Interviewer: An aspartate on a loop of zebrafish WD repeat domain-containing protein 83 (wdr83) sits cradled by a nanobody's CDR2.

The target is: MAFPQPRPQAPQLPQHLWRTVDCQQGAVRAVRFNADGNYLLTCGSDKSLKLWSVSRGTLLKTYSGHGYEVLDADGSYDNSQLCSCSSDKTVILWDVASGQVTRKLRGHAGKVNCVQFNEEATVMLSGSIDGTVRCWDTRSRRMEPIQILDESQDGISSLKVSEHELLTGSVDGRVRRYDLRMGQLQVDYIGSPITCVCFSRDGQCTLSSSLDSTVRLLDKSTGEMLGEYSGHVNKGYKLDCCLTDKDTHVLSCSEDGHVYYWDLVEGSLTLKLPVGKAVVQSLSFHPTEPRLLTSMEGRVQVWGAEPEDAAENES

The starting nanobody is: QVQLVETGGGLVQPGGSLRLSCTASGFTFSEYWMNWVRQAPGKGLEWLSGISSGGSYTSYADSVKGRFTISRDNAKNTLYLQMNSLQPDDTAVYFCARSGWYGDSHLGYFDYWGQGTQVTVSS

Modelled complex:
Amino acid sequence: MAFPQPRPQAPQLPQHLWRTVDCQQGAVRAVRFNADGNYLLTCGSDKSLKLWSVSRGTLLKTYSGHGYEVLDADGSYDNSQLCSCSSDKTVILWDVASGQVTRKLRGHAGKVNCVQFNEEATVMLSGSIDGTVRCWDTRSRRMEPIQILDESQDGISSLKVSEHELLTGSVDGRVRRYDLRMGQLQVDYIGSPITCVCFSRDGQCTLSSSLDSTVRLLDKSTGEMLGEYSGHVNKGYKLDCCLTDKDTHVLSCSEDGHVYYWDLVEGSLTLKLPVGKAVVQSLSFHPTEPRLLTSMEGRVQVWGAEPEDAAENES
Amino acid sequence: QVQLVETGGGLVQPGGSLRLSCTASGFTFSEYWMNWVRQAPGKGLEWLSGISSGGSYTSYADSVKGRFTISRDNAKNTLYLQMNSLQPDDTAVYFCARSGWYGDSHLGYFDYWGQGTQVTVSS
């Protein structure tokens, strides 16, 4: 049987609602895939961190121990540990299976906005409104950070770790990239408070969102601006941005209840995904598949590239 | 409970200067963005200036840019507005207002306001 092959189509984009999860955590400040993309974490204004199955949409465990809102979280590569950070000025390391606090780390002078493991989960990195990034040894019983990075002149809003590099975004309008192996620092001046930073999947670019309602793509090695994406609303919230699993599109949350997609190369708006009528606070893109998490108020939604039967979403 | 108290208003001649203060209590001042807003007689609210929690980022309305300077002292829980080259149309009640980096209940960015201080510019 010989049918013509379909012509190449636009990359698959997660635009079809698969699941809605009412998290019962108050506002969900951050939503995150785990490293393999099979689980998701929800950070609640009710002080809880929750772990969910992505495929089933079911709650697996609740982690209680923070004294105020949970602002960010990350899972270790082997799914054995979680880290979280909070308005209570602490970072917590959790054992996934038992739900127990392994360590509760103090030292930040203000709320902690972001946290991530390094790839080996030997270090946690945290960024705070106090303007510092702190590095914590996950294997040591020491309660002091192994390193404090204090170059920022205002709060740290976002950080990401890739291999030996640390990328940070600050309210001071600067994106900073630390080469932890060589001890070098490169600074890119954006000029407006940074809300989110990330690396491209191929590791050649950095992406930043800022309170001037603009997302920018920079060449990592030269600092040259390669793209500028606007039309969304980001004026007063710490909103997430990211790249798709294949680095074809740039995404941003928006205060108008949409997730915006732009073609990476052309810079044109490809999709304005209606999530709801409130601020879309957080998003996370699946590591390897066209699947997106969004949070809006107390609700998390899972989006896929293909439609699902609507009857399966009634639960 | 959150309280914001403005002081430093008064009568000033055209071309004069005035410094407003806003003392904050009931919350961790250094964790919030702060703003100045005014309301002239018979008019709506006009945002004037904002400052980030750490003080490194400031913004101004065009009507006051170059004449007004916002600042904060996080150790004293105090927000300031230095007003230079005042003109009669700067006559208004001046409010300080708190905004969060983010918030699920506040679409206008300002969740708490002071009671205001009167500034009158008149010869």

How do they meet?

Designer: Every structure and binding verdict here is computed, not measured. Numbering each chain sequentially, that aspartate is target D154, and it hydrogen-bonds to binder S52, G54, G55 and S56. CDR1 lies against target K111 and I129, while CDR3 reaches target V171, L211, Y237 and K238.

Interviewer: What comes of G54->K + Y109->Q, in CDR2 and CDR3?

Designer: This mutant is expected to reduce affinity, so the start remains the parent sequence. K54 bonds to the backbone of target D130, but the pose shifts and binder positions 54 and 55 lose their backbone bonds to D154. Q109 gives up the tyrosine's contact with target Y237. Either swap could be responsible.

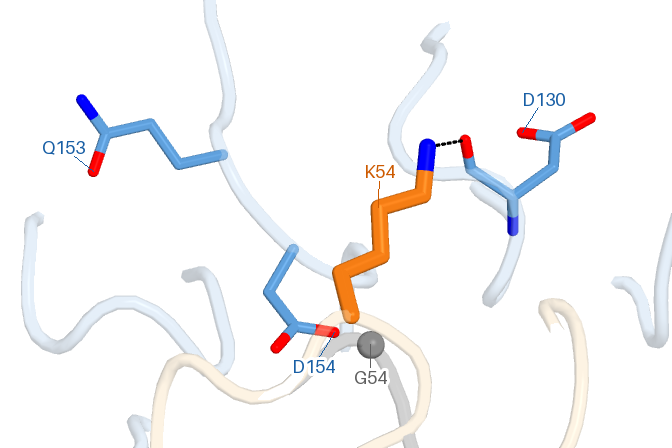
G54->K beside target D130, Q153 and D154, with the old side chain gray, the new one orange and target residues blue. These views use one predicted model apiece and draw its polar contacts as dashes; the text follows the consensus of the predictions, so the two can differ.

Interviewer: And Y57->I + G103->D, in the same loops?

Designer: Predicted affinity falls sharply, and both are dropped. Binder Y57 normally rests on target P193, and the G103 backbone bonds to target Y237. The mutant cannot be placed reliably, so its contacts offer no explanation.

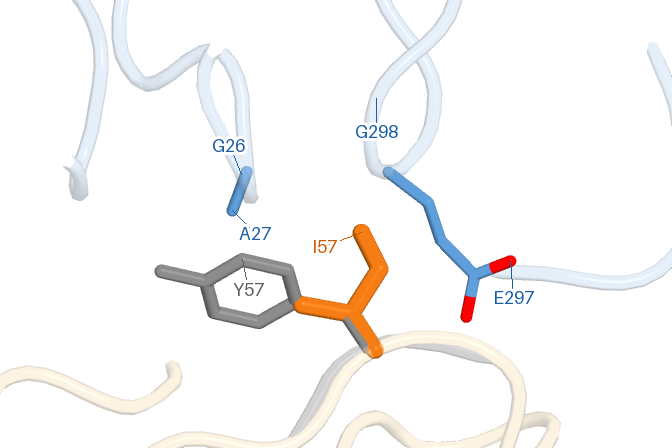
Y57->I with target G26, A27, E297 and G298, the old binder overlaid on the new pose.

Interviewer: What about E31->T + G100->E, in CDR1 and CDR3?

Designer: The pair is expected to enhance affinity greatly and becomes the parent sequence. E31's hydrogen bond to the backbone of target K111 goes, and the shorter threonine nestles against target A109, G110 and D130. Binder position 100, previously unengaged, bonds to K111 through its backbone. The whole pose moves, so neither swap earns the credit alone.

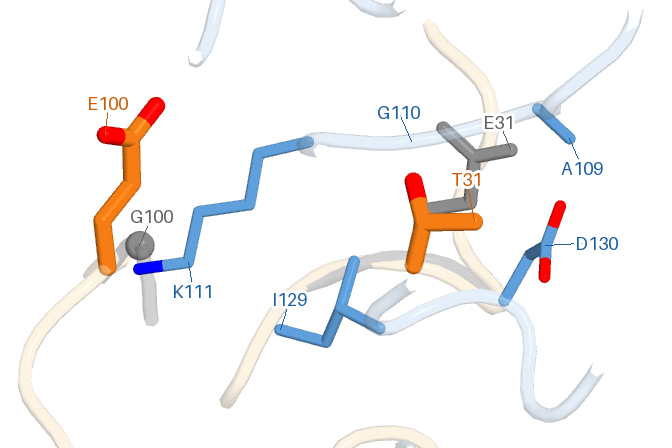
E31->T + G100->E among target A109, G110, K111 and D130, the old binder overlaid on the new pose.

Interviewer: How does Y102->E in CDR3 fare?

Designer: Modelled affinity hardly changes, and the parent sequence stays. The tyrosine fills a patch formed by target S157, V171, T195, L211 and K238. Glutamate leaves it to bond with target Q281, while the pose shifts and binder W101 meets target K111, perhaps compensating.

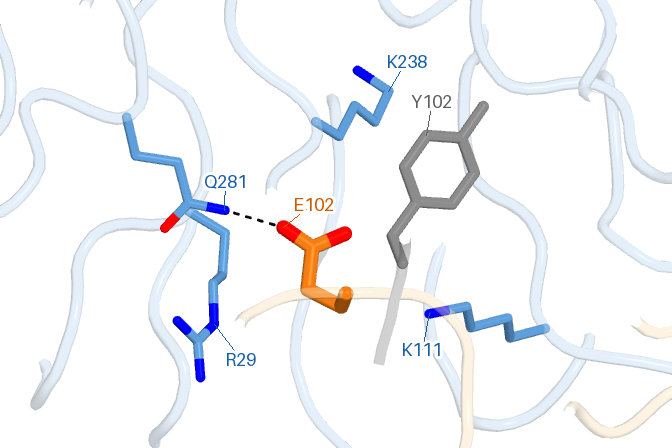
Y102->E with target R29, K111, K238 and Q281, the old binder overlaid on the new pose.

Interviewer: What does S56->N do in CDR2?

Designer: It is expected to reduce affinity, so serine stays. Asparagine keeps the backbone bond to target D154 and adds contact with neighbouring Q153, but the side-chain bond to D154 disappears. A short hydroxyl probably suits that carboxylate better than a longer amide.

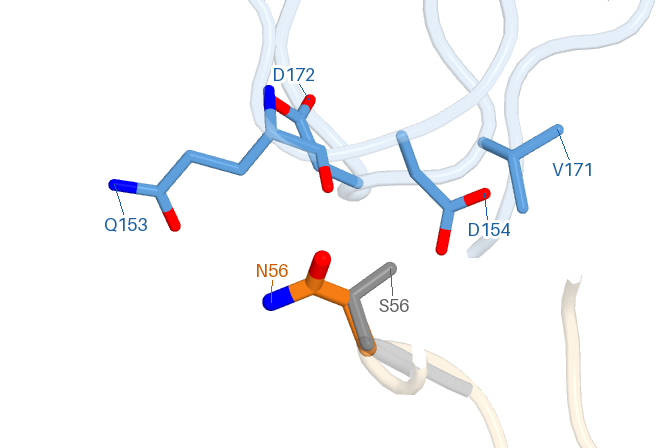
S56->N beside target Q153, D154, V171 and D172.

Interviewer: And T28->I + Y102->E, in CDR1 and CDR3?

Designer: Predicted affinity is about level, and neither is kept. I28 settles against target A109, which threonine only grazes. E102 largely vacates the tyrosine's patch, but binder W101 moves onto target S157, V171 and Y237. One aromatic ring may be standing in for another.

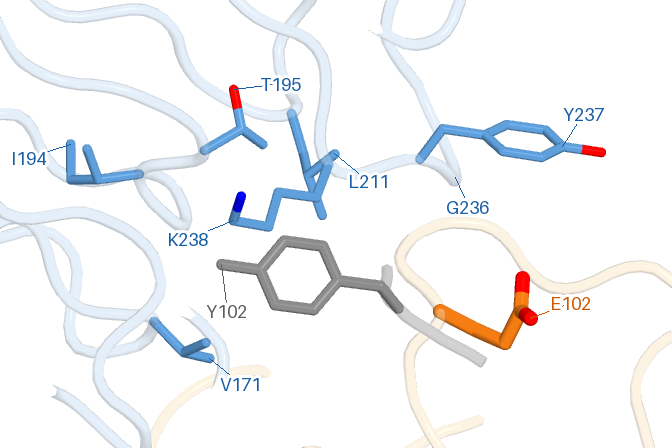
Y102->E near target V171, T195, L211 and G236.

Interviewer: What happens with W101->D + Y102->E + G103->W, all in CDR3?

Designer: Together they are expected to enhance affinity, giving a new parent sequence. Where glycine only skims the target, W103 covers the tyrosine's former patch plus target Y237. E102 bonds to target N113 and leans on I129, while position 101 makes little contact before or after. Tryptophan's broad ring plausibly suits this partly hydrophobic surface, though its contribution isn't isolated.

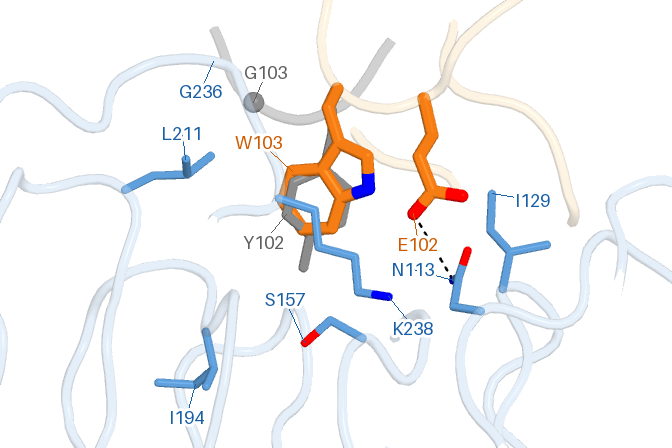
Y102->E + G103->W among target N113, I129, S157, L211 and K238.

Interviewer: And at those same positions, D101->I + E102->Y + W103->G?

Designer: Computed affinity drops, so the parent sequence holds. I101 rests on target K111, and Y102 trades target N113 and I129 for L211 and the G236 to K238 stretch. Glycine loses the tryptophan's contacts, and the tyrosine doesn't take over target S157, V171 or T195, which may explain the loss.

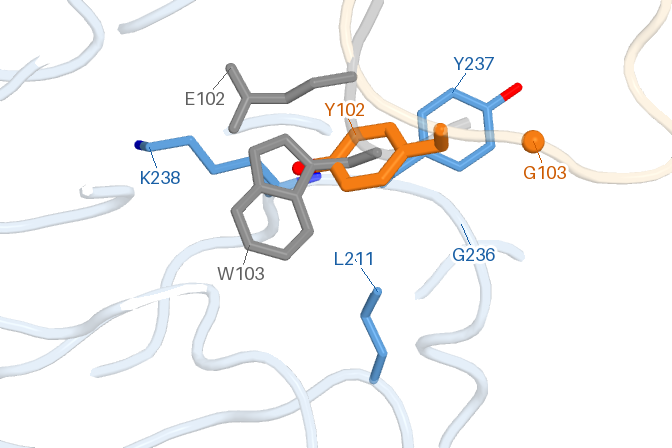
E102->Y + W103->G by target L211, G236, Y237 and K238, the old binder overlaid on the new pose.

Interviewer: What about S56->T + S105->M, in CDR2 and CDR3?

Designer: This mutant is expected to enhance affinity slightly, and both swaps join the parent sequence. Threonine keeps the hydroxyl bond to target D154 and adds contact with Q153, though a bond to the backbone of target V171 goes. Neither residue at binder position 105 touches the target consistently, and the source of the gain is uncertain.

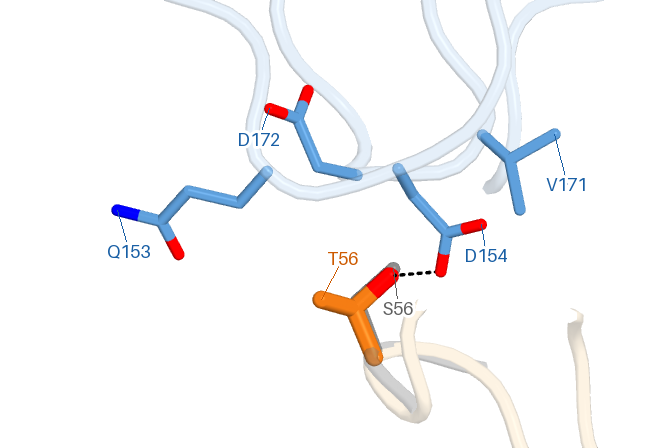
S56->T beside target Q153, D154, V171 and D172.

Interviewer: How does Y109->S in CDR3 compare?

Designer: No real change in affinity is predicted, and tyrosine stays. In this pose neither side chain has a lasting hold on the target. Elsewhere, binder E102 loses the salt bridge it now makes with target K111, while binder E100 gains bonds to target Y68 and K111, possibly an even trade.

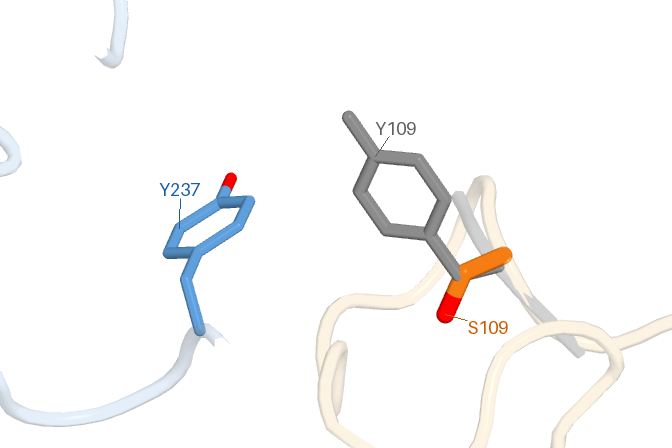
Y109->S shown with target Y237.

Interviewer: And G54->R in CDR2?

Designer: That swap is expected to reduce affinity and is discarded. Arginine keeps glycine's backbone bond to target D154 and adds bonds to the backbones of target D130 and S152, yet binder G55 lets go of D154. The lysine mutant loses that bond too, suggesting that a long side chain here distorts the turn.

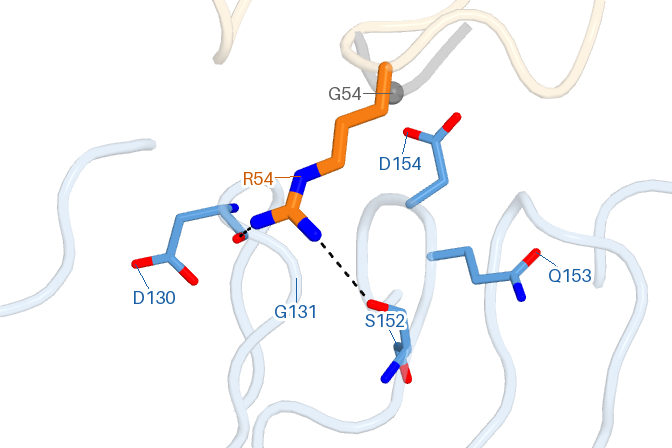
G54->R near target D130, S152, Q153 and D154.

Interviewer: What follows from T56->S + Y109->S, in CDR2 and CDR3?

Designer: Affinity is predicted to hold steady, leaving the parent sequence unchanged. S56 still bonds to target D154, exchanging contact with target Q153 for the V171 backbone bond, and position 109 remains unengaged. The hydroxyl appears to matter more than threonine's extra methyl.

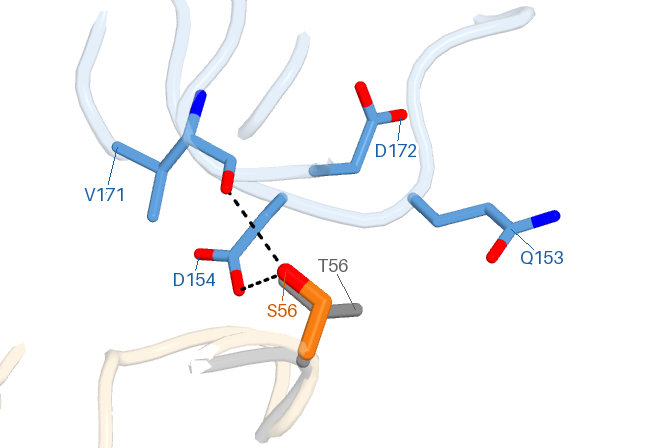
T56->S beside target Q153, D154, V171 and D172.

Interviewer: What about T28->I alone, in CDR1?

Designer: It leaves modelled affinity much the same and isn't kept. Isoleucine again turns a glancing touch on target A109 into closer contact, apparently too small an addition to matter.

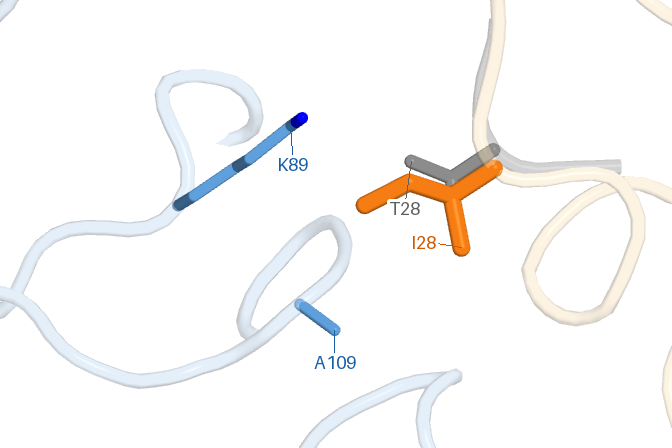
T28->I near target K89 and A109.

Interviewer: And S30->R + D104->E, in CDR1 and CDR3?

Designer: The expected effect on affinity is negligible, so neither is adopted. R30 merely brushes target A109 and D130, where serine has no stable contact. E104 lies against target Y237 but loses aspartate's hydrogen bonds to it and to G236. Binder H106 and L107 settle onto that loop, which may offset the loss.

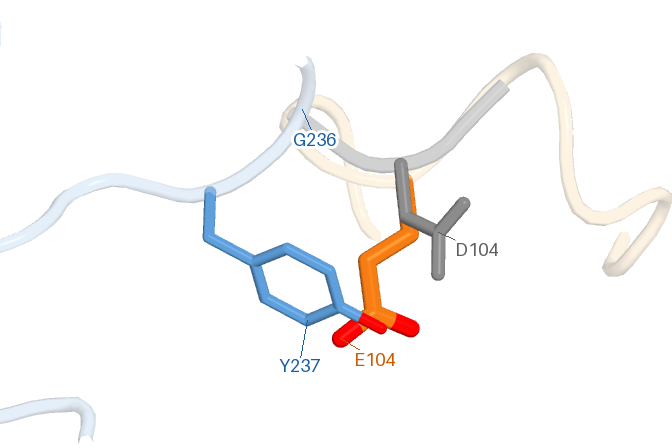
D104->E beside target G236 and Y237.

Interviewer: Which design comes out best overall?

Designer: The one carrying E31->T + S56->T + G100->E + W101->D + Y102->E + G103->W + S105->M. Its interface is confidently modelled, and its predicted affinity is far above that of the start.

Its sequence is: QVQLVETGGGLVQPGGSLRLSCTASGFTFSTYWMNWVRQAPGKGLEWLSGISSGGTYTSYADSVKGRFTISRDNAKNTLYLQMNSLQPDDTAVYFCARSEDEWDMHLGYFDYWGQGTQVTVSS

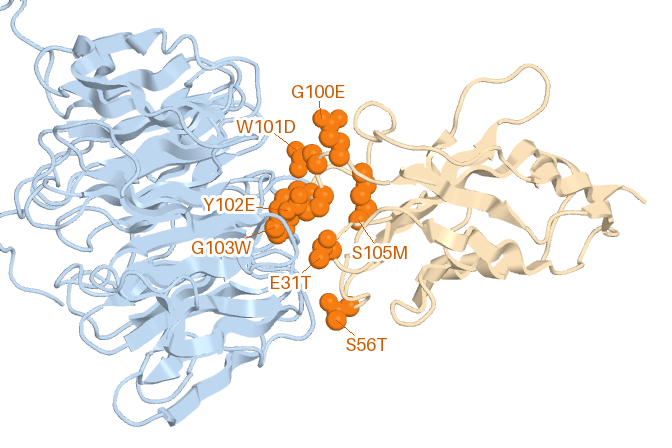
The final complex, with the target pale blue, the binder pale orange and side chains that differ from the start as orange spheres.

Interviewer: What does this target want from a binder?

Designer: The predictions favor a compact CDR2 turn around target D154, with serines at 52 and 53, glycines at 54 and 55, and serine or threonine at 56. Nearby, binder W33 rests on target V171, and binder Y57 on target P193 and L211.

They also favor a large CDR3 aromatic over target S157, V171, T195, L211 and K238, supplied by W103 in the best design. On either side, binder E102 pairs with target K111 and binder D104 bonds to target G236 and Y237. A small T31 fits against target A109, G110 and D130, though its benefit is seen only together with E100.

The swaps at binder positions 28, 30 and 109 offer no predicted gain. The predictions argue against long basic side chains at 54, an amide at 56, combining Y57->I with G103->D, and removing W103 without covering its whole patch.